# Shaping a nanobody against the helices of FliT

The starting design was a nanobody (VHH) modelled against a largely helical face of the flagellar protein FliT from Pseudogulbenkiania. All structures and changes in binding described here were predicted, not measured.

Target sequence: MDEDVGLSSQVMKLAHITEAMLAAASNAEWERFTELDIERDAHYRQVILEVDAPALANSPELREVLDTVVTQSREIESLLIERCAELQYSLSLTNRQQKLQKIYR

Starting nanobody: QVQLVESGGGLVQAGGSLRLSCAASGITVSDSSMGWYRQAPGKERELVAGILAGNGLTYYADSVKGRFTISRDNAKNTVYLQMNSLKPEDTAVYYCAAWSYSGGDADYWGQGTQVTVSS

Predicted starting complex, target first:
């Protein structure tokens, strides 16, 4: 089986995975998010290798799909920043509790 | 598990129209990104049209733009490819496919339906 489905097929799959990642992040399903991120990384590498292909340069539809990926990725980044802040706050509370225990010991 | 069944292919004269159907089971069409591929003898399989699950954004190959339309009927769990102004170069086996998001799974494929356009 040597059939090459091409750049357009890989761009559509990238868009599909990105939509699923945004949904997972929005629902705080972080294990699923991580699994999807691994799969998306594989597709980004393939798309990057072919980004200068004439088919991509001459396809407004394919560029519109990629624009959607960029927009959703920015929203994902915002959700990740919120998640990181939540974790940092929780860690700070844990550290304060441990400092109080040392004072009384 | 996932099953995609194409229908609606056949022999048609140039300039004619056909509508392909892809009946899905094991997945929900409204929650899935799906596409139509085609493969002519001696050529590579190519994506002809696609539709994304979320925003419903569509893609069309340059060779079919303005002539083909992808759509879905969520009540029937079916995806369509309306093919107008058919040309002999549209002759191919047409495959319905659904994109997977899980790491180890490949895209799901139907068995294909033959479209033959005579001059």
């Amino acid at each position: 089986m040597d059939e090459d489905v091409g750049l357009s097929s890989q761009v559509m799959k990238l868009a599909h995975i990105t939509e699923a990642m945004l949904a997972a992040a929005s629902n705080a399903e972080w294990e699923r998010f991580t699994e999807l991120d691994i799969e998306r990384d594989a597709h980004y590498r393939q798309v990057i290798l072919e980004v200068d292909a004439p088919a991509l340069a001459n396809s407004p539809e394919l560029r519109e799909v990629l624009d959607t990926v960029v927009t959703q990725s920015r929203e994902i980044e915002s959700l990740l920043i919120e998640r990181c802040a939540e974790l940092q706050y929780s860690l700070s509370l844990t550290n304060r509790q441990q400092k109080l225990q040392k004072i009384y010991r | 598990q996932v099953q995609l069944v194409e229908s609606g292919g056949g022999l048609v004269q140039a300039g004619g129209s056909l509508r392909l159907s892809c009946a899905a089971s094991g997945i929900t069409v409204s929650d899935s990104s799906m596409g139509w591929y085609r493969q002519a003898p001696g050529k590579e399989r190519e994506l002809v049209a696609g539709i994304l699950a979320g925003n419903g954004l569509t893609y069309y190959a340059d060779s079919v733009k303005g002539r083909f339309t992808i759509s879905r009927d969520n009540a029937k769990n079916t995806v369509y490819l309306q093919m107008n102004s058919l040309k002999p170069e549209d002759t191919a086996v047409y495959y319905c496919a659904a994109w997977s998001y899980s790491g180890g799974d490949a895209d799901y494929w139907g068995q294909g339906t033959q479209v033959t356009v005579s001059s």

Residues are numbered sequentially along each chain, not by an antibody scheme.

The binder's CDR2 loop laid Leu52 across target Met12, Ala15 and Glu19, with binder Leu57 and Tyr59 reaching a second helix. Target His16 met the binder's Ser33 from CDR1 and Trp99 and Tyr101 from CDR3. Framework residues Tyr37 and Leu47 rested on target Ser9 and Ser8, respectively. Salt bridges joined binder Lys65 to target Glu61 and binder Asp107 to target Lys13.

Each candidate altered the working design, meaning the best binder so far, and its changes were kept only if it came out ahead.

## 1. Gly54→Ser and Gly103→Glu

In CDR2, the backbone of Gly54 hydrogen-bonded to target Glu19, while Gly103 in CDR3 grazed target Glu39. With serine and glutamate in their places, predicted affinity fell.

Ser54 added a side-chain hydrogen bond to target Glu19. Glu103 gained a backbone bond to target Glu39 but brought like charges together. Repulsion, or the cost of stripping water from polar groups, may have outweighed the new bonds.

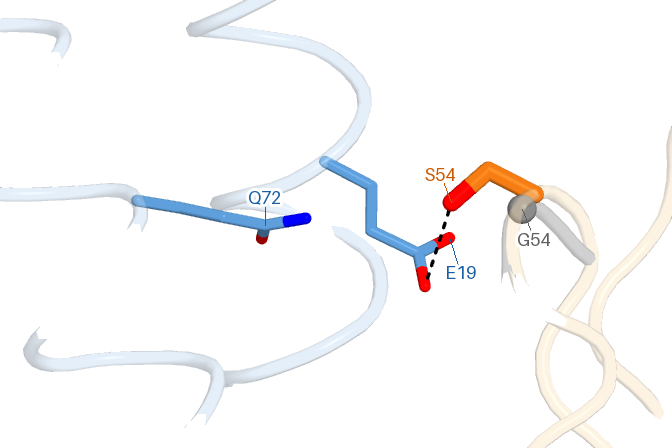
Gly54→Ser beside target Glu19 and Gln72, with the old side chain gray, the new one orange and target residues blue. Here and below, any dashes link polar atoms that lie close in one sampled model; the description keeps to bonds found in a majority of the models.

## 2. Leu57→Val and Ser100→His

This candidate shortened Leu57, which lay against target Glu64 and Val65, and enlarged CDR3's Ser100, which skimmed target Lys13 and His16. It came out behind in the prediction.

Val57 only brushed target Val65 and Thr68, and His100 scarcely reached target His16. Packing appears to have been surrendered without compensation.

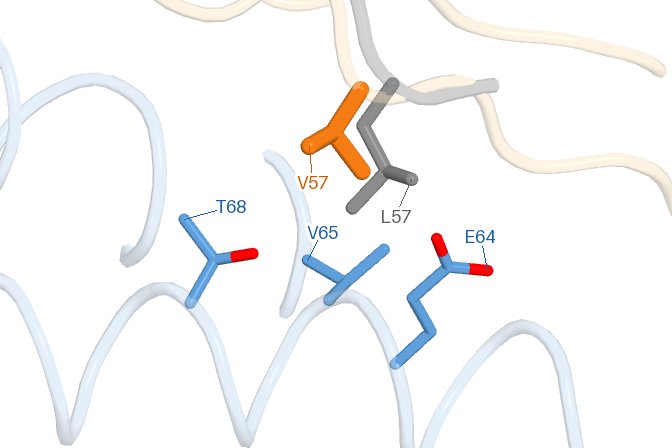
Leu57→Val with target Glu64, Val65 and Thr68.

## 3. Tyr59→Met

Methionine replaced binder Tyr59, which spanned target Ser8, Met12, Glu61 and Leu62. The calculation disfavored the change.

Met59 retained those partners and added target Val11. Nearby contacts shifted, with binder Tyr37 leaving target Val5. A flexible chain may fill this space between helices less well than a rigid ring, even while touching more residues.

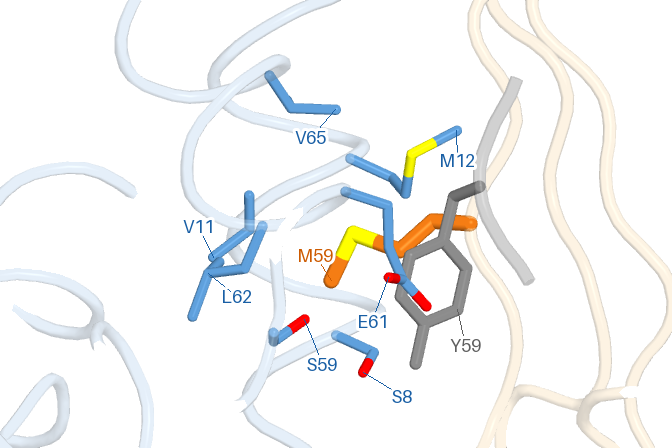
Tyr59→Met among target Ser8, Val11, Met12, Ser59, Glu61, Leu62 and Val65.

## 4. Asn55→Ser and Tyr101→Glu

Binder Asn55 lightly touched target Glu19 and Thr68, and binder Tyr101 leaned on target His16, Ala20 and Leu36. Exchanging them for serine and glutamate raised predicted affinity, and this candidate became the working design.

Ser55 hydrogen-bonded to target Glu19 through both backbone and hydroxyl. Glu101 stayed against target His16 and formed a salt bridge with target Arg32. Either pairing with a charged partner could explain the gain.

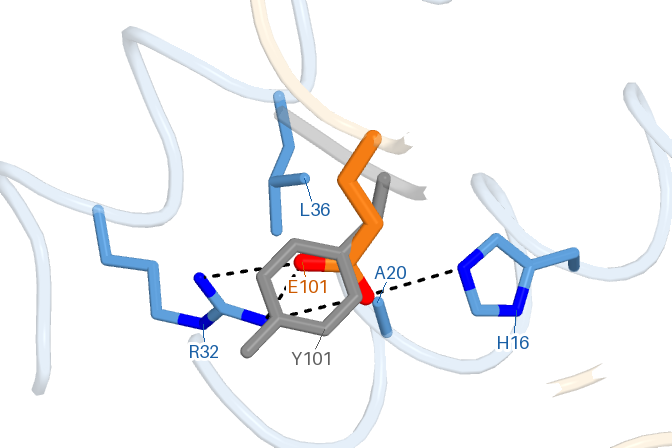
Tyr101→Glu with target His16, Ala20, Arg32 and Leu36.

## 5. Leu52→Tyr and Ser55→Asn

Tyrosine replaced binder Leu52, now seated on target Met12, Ala15, His16 and Glu19, while Ser55, bonded to that glutamate, reverted to asparagine. Predicted affinity was far lower.

No reliable binding arrangement emerged, so new contacts could not be assigned. The larger ring may have crowded the helix, and removing the serine hydroxyl may have added to the cost.

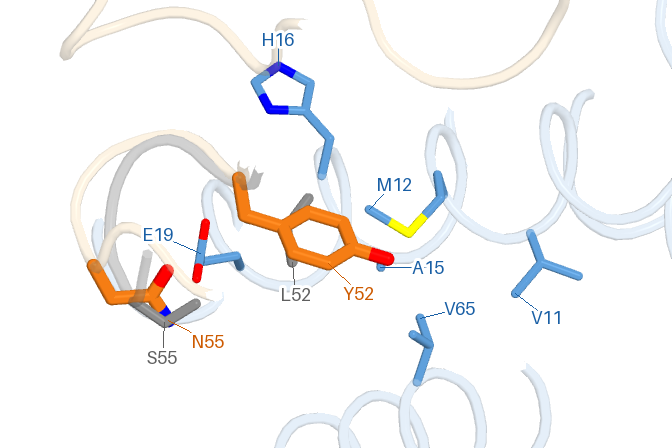
Leu52→Tyr and Ser55→Asn laid onto the earlier pose, near target Met12, Ala15, His16 and Glu19.

## 6. Leu52→Asn

Binder Leu52 alone was changed, placing a polar residue of similar size over the patch from target Met12 to Glu19. The candidate came out far behind in the prediction.

Asn52 kept only the contact with target His16. An amide is costly to bury without hydrogen-bond partners, so this site probably depended on leucine's nonpolar surface.

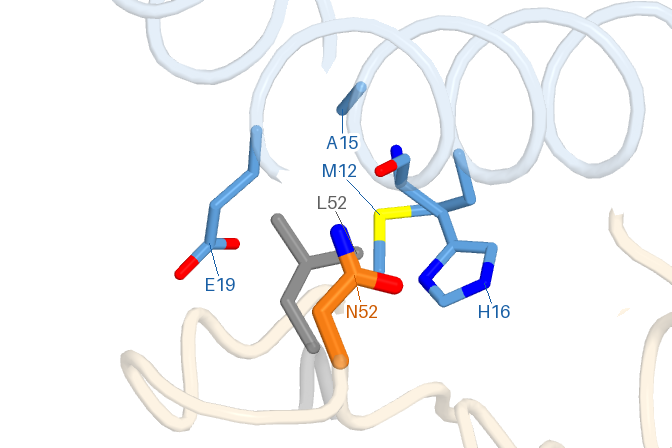
Leu52→Asn facing target Met12, Ala15, His16 and Glu19.

## 7. Ser33→Thr, Ala53→Pro and Tyr59→Ser

Before these changes, binder Ser33 hydrogen-bonded to target His16, Ala53 grazed target Glu19, and Tyr59 bridged the two helices. The combination was strongly disfavored by the calculation.

The binder could not be placed with confidence. Losing the aromatic ring, constraining CDR2 with proline and adding a methyl group beside target His16 were all plausible causes, but could not be separated.

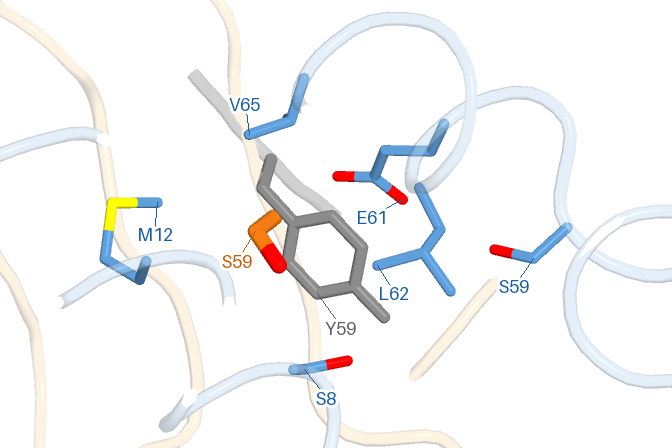
Tyr59→Ser with target Ser8, Met12, Ser59, Glu61, Leu62 and Val65.

## 8. Gly54→Leu

Leucine replaced binder Gly54, whose backbone bonded to target Glu19. Predicted affinity rose, and the change entered the working design.

Leu54 preserved that bond and packed against the same glutamate, to which binder Ala53 gained a backbone bond. Glutamate has a nonpolar stem, and leucine may have covered it and sheltered the hydrogen bonds in a way the serine tried earlier could not.

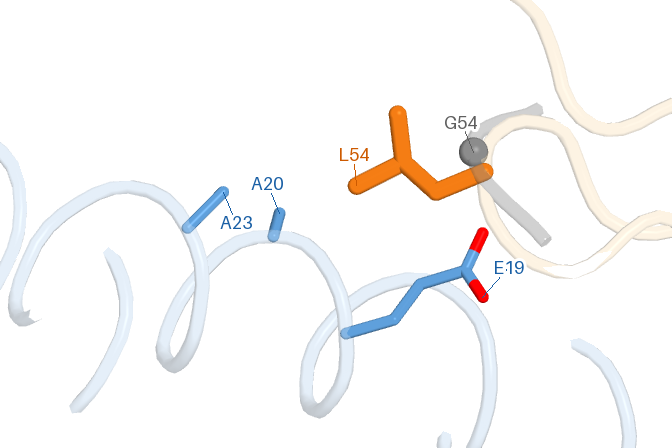
Gly54→Leu beside target Glu19, Ala20 and Ala23.

## 9. Ser55→Asn, Gly103→Pro and Asp105→Ser

Of the binder residues changed here, Ser55 bonded to target Glu19, Gly103 now made a backbone bond to target Glu39, and Asp105 had no stable partner. The candidate had lower predicted affinity.

Asn55 retained only the backbone bond to target Glu19. Pro103 rested on target Glu35 without the bond to Glu39, consistent with proline's lack of a backbone NH. These losses probably outweighed the new packing, including that of binder Glu101 on target Ala20.

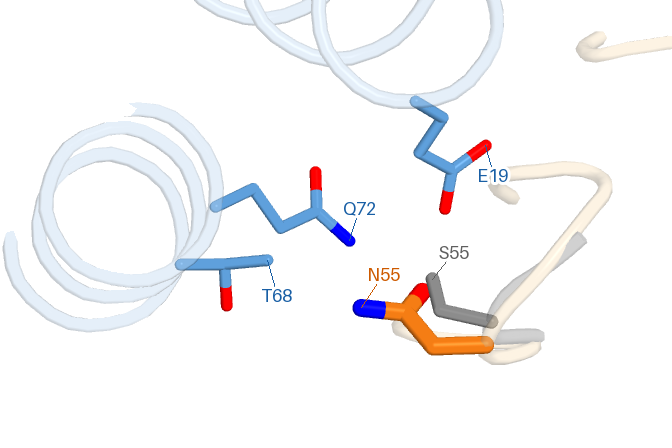
Ser55→Asn with target Glu19, Thr68 and Gln72.

## 10. Leu52→Pro

Proline took the place of binder Leu52 over target Met12, Ala15, His16 and Glu19. Predicted affinity fell sharply.

The modelled complex was too uncertain to interpret. Proline has less reach than leucine and restricts the backbone, so it may have both uncovered the patch and distorted CDR2.

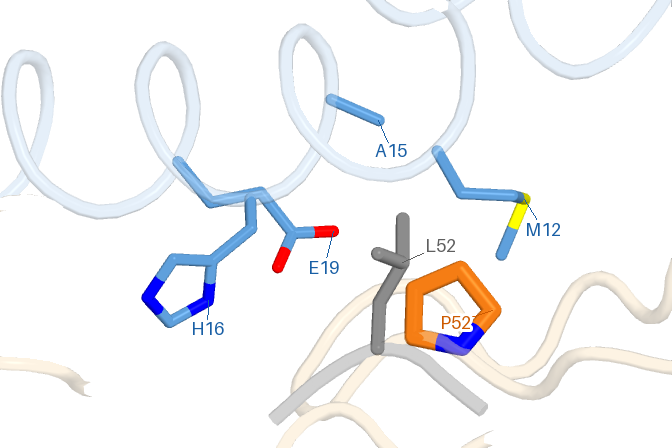
Leu52→Pro with target Met12, Ala15, His16 and Glu19.

## 11. Gly104→Val

In CDR3, Gly104 made only glancing contact with target His43. Changing it to valine left the prediction about level, and glycine stayed.

Val104 merely brushed target Glu39. Its added nonpolar surface apparently found little to cover.

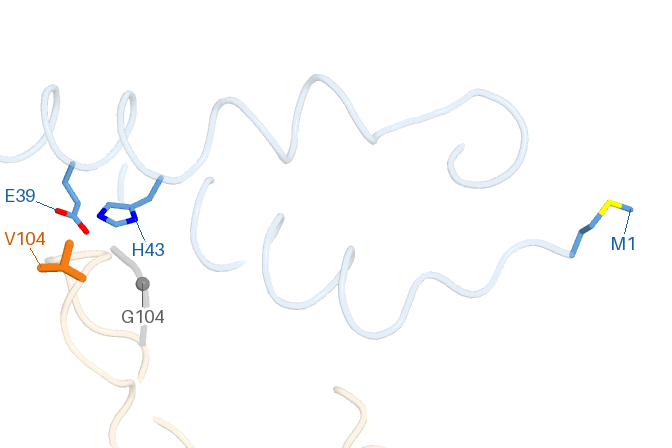
Gly104→Val near target Met1, Glu39 and His43.

## 12. Leu57→Val, Ser100→Lys and Glu101→Leu

Binder Leu57 lay on target Glu64, Val65 and Thr68, and Ser100 skimmed target His16. Binder Glu101 touched target His16 and Leu36 and paired with Arg32. With all three replaced, the candidate came out ahead in the prediction and became the working design.

Leu101 traded the salt bridge for packing on target Glu19, Ala20 and Ala23 and a backbone bond to Arg32. The backbones of binder Lys100 and Gly104 bonded to target His16, and binder Asp105 took over from Gly103 in bonding to target Glu39. Meanwhile, Val57 made only light contact, and binder Trp99 left target Met12.

Small alanines leave room on a helix for a leucine to settle, and the reseated CDR3 probably supplied the gain. No change was isolated, however, and Val57, also present in the disfavored second candidate, may simply have been carried along.

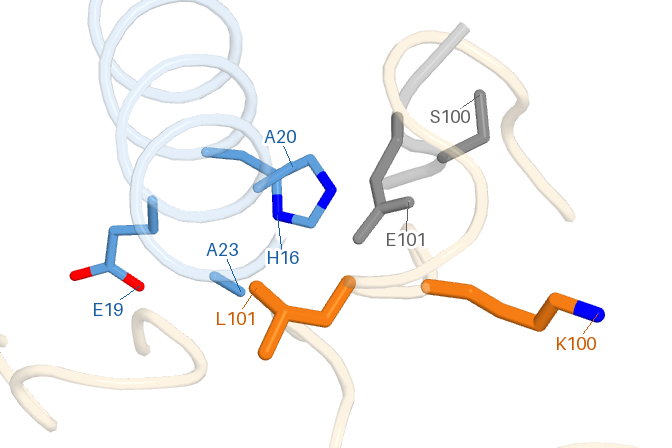
Glu101→Leu and Ser100→Lys near target His16, Glu19, Ala20 and Ala23, with the old binder laid onto the new pose.

## 13. Gly104→Ala

Alanine replaced binder Gly104, whose backbone now bonded to target His16. Predicted affinity was essentially unchanged, and the change was not kept.

Ala104 had no persistent target contact, and binder Asp105 released target Glu39. A new backbone bond from binder Gly103 to target Arg32 may have compensated, suggesting a loop with more than one workable arrangement.

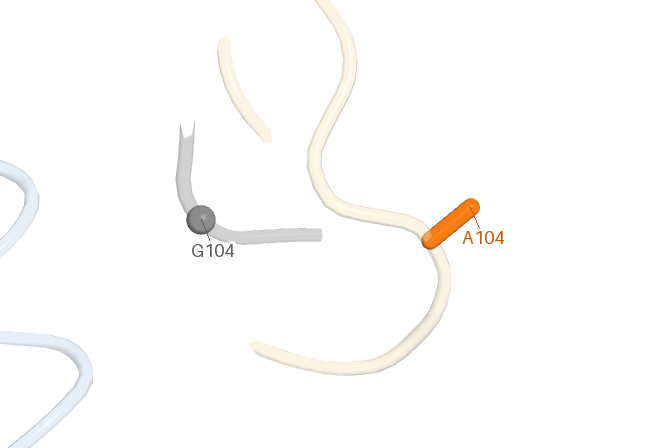
Gly104→Ala, with the old binder laid onto the new pose and no target residue near enough to draw.

## 14. Ser55→Asn and Asp107→Tyr

Binder Ser55 held target Glu19, while CDR3's Asp107 formed a salt bridge with target Lys13 despite lying near target Asp2. Changing both left predicted affinity much lower.

Asn55 bonded to target Thr68 instead of Glu19, and Tyr107 touched target Lys13 without balancing its charge. Binder Ser33 picked up target Glu19, but Tyr37 lost target Ser9, and Leu52 exchanged target His16 for Thr68. Removing polar anchors from both loops may have let the whole binder shift.

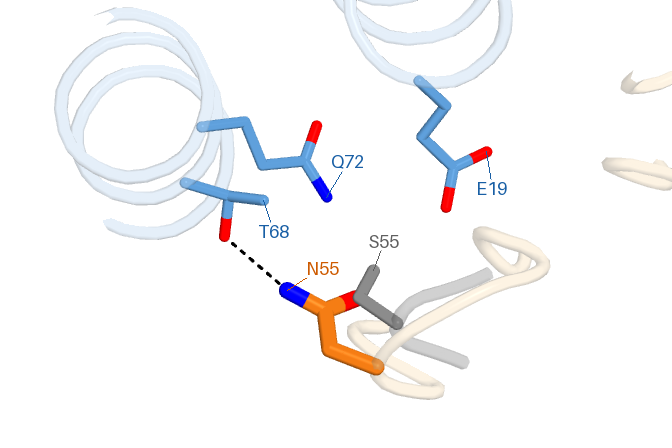
Ser55→Asn beside target Glu19, Thr68 and Gln72.

## 15. Ser33→Asp, Leu52→Arg and Ser55→Glu

Charged residues replaced binder Ser33 at target His16, Leu52 on the patch around target Ala15, and Ser55 at target Glu19. The calculation heavily disfavored this candidate.

It yielded no dependable pose. Arginine would be hard to bury in leucine's site, and Glu55 could repel target Glu19, though neither explanation was tested alone.

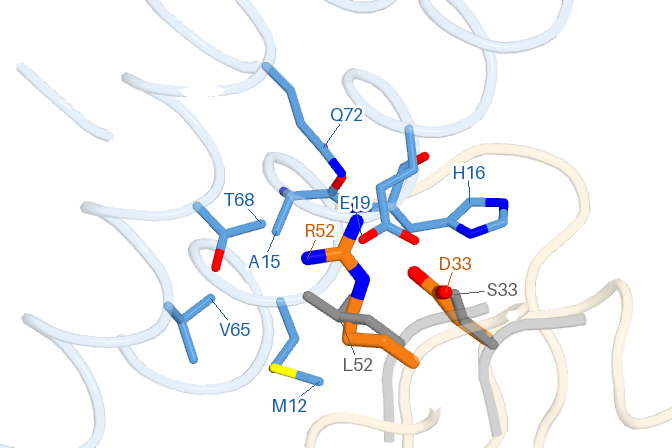
Leu52→Arg and Ser33→Asp laid onto the earlier pose, with target residues including Met12, Ala15, His16 and Glu19.

## 16. Ile51→Leu and Gly103→Glu

Both changes involved marginal contacts, those of CDR2's Ile51 with target Met12 and CDR3's Gly103 with target Arg32. The candidate drew about level in the prediction and was set aside.

Leu51 still only grazed target Met12, and Glu103 hovered by target Arg32 and Glu39 without a salt bridge. Neither seemed engaged enough to matter.

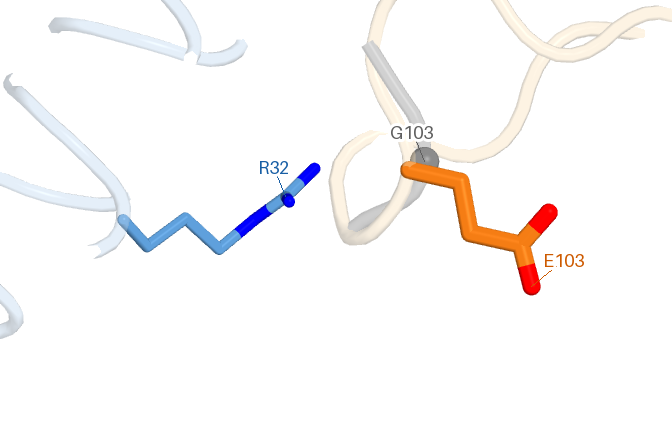
Gly103→Glu near target Arg32.

## 17. Gly104→Phe

Phenylalanine replaced binder Gly104, still bonded through its backbone to target His16. Predicted affinity fell.

Phe104 found no lasting partner. Although binder Leu54 gained contact with target Leu22, backbone bonds were lost from Leu101 to target Arg32 and from Asp105 to target Glu39. Since alanine and, earlier, valine were tolerated, the bulky ring probably disturbed CDR3 more than the loop could absorb.

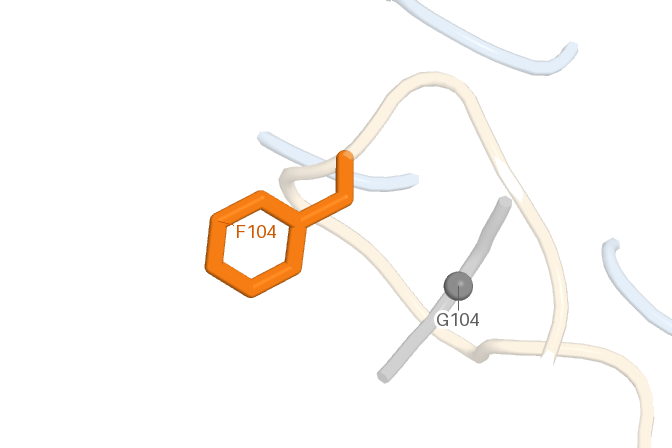
Gly104→Phe, with the old binder laid onto the new pose and no target residue within drawing range.

## The resulting design and what FliT favors

Candidate 12 was the best overall, with a confidently modelled interface and far higher predicted affinity than the start. Its net changes were Gly54→Leu, Asn55→Ser, Leu57→Val, Ser100→Lys and Tyr101→Leu.

Final nanobody: QVQLVESGGGLVQAGGSLRLSCAASGITVSDSSMGWYRQAPGKERELVAGILALSGVTYYADSVKGRFTISRDNAKNTVYLQMNSLKPEDTAVYYCAAWKLSGGDADYWGQGTQVTVSS

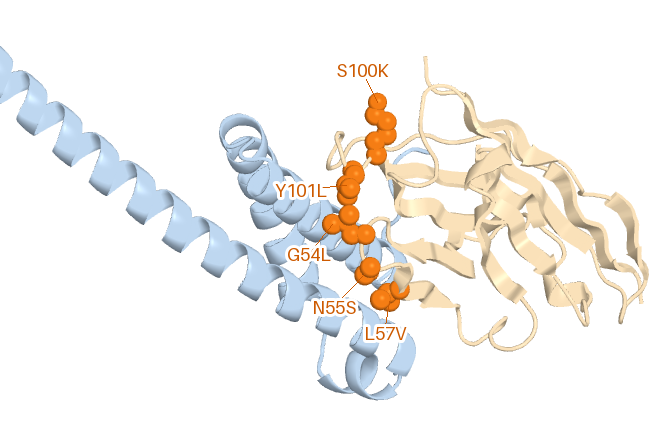
The final complex, with the target pale blue, the binder pale orange and side chains that differ from the start as orange spheres.

The predictions favor a binder centered on the target helix running through Met12, His16 and Glu19. On the binder, the clearest preferences are leucine at 52 to cover that helix, leucine at 54 against target Glu19, and tyrosine at 59 to reach the neighboring helix. Combined changes also support a small hydroxyl side chain at 55, and an aliphatic residue at 101 within a CDR3 whose backbone can bond to target His16 and Arg32.

The favored designs all retained binder Ser33 and Trp99 at target His16, framework Tyr37 and Leu47 near the start of that helix, and the salt bridges from binder Lys65 and Asp107, although none of these was tested alone.

The calculations argue against polar, charged, aromatic or proline replacements at binder position 52, against giving up the ring at 59 or the hydroxyl at 55, and against a bulky ring at 104. Modest changes at loosely engaged positions offered no predicted gain, and extra contacts alone did not ensure one.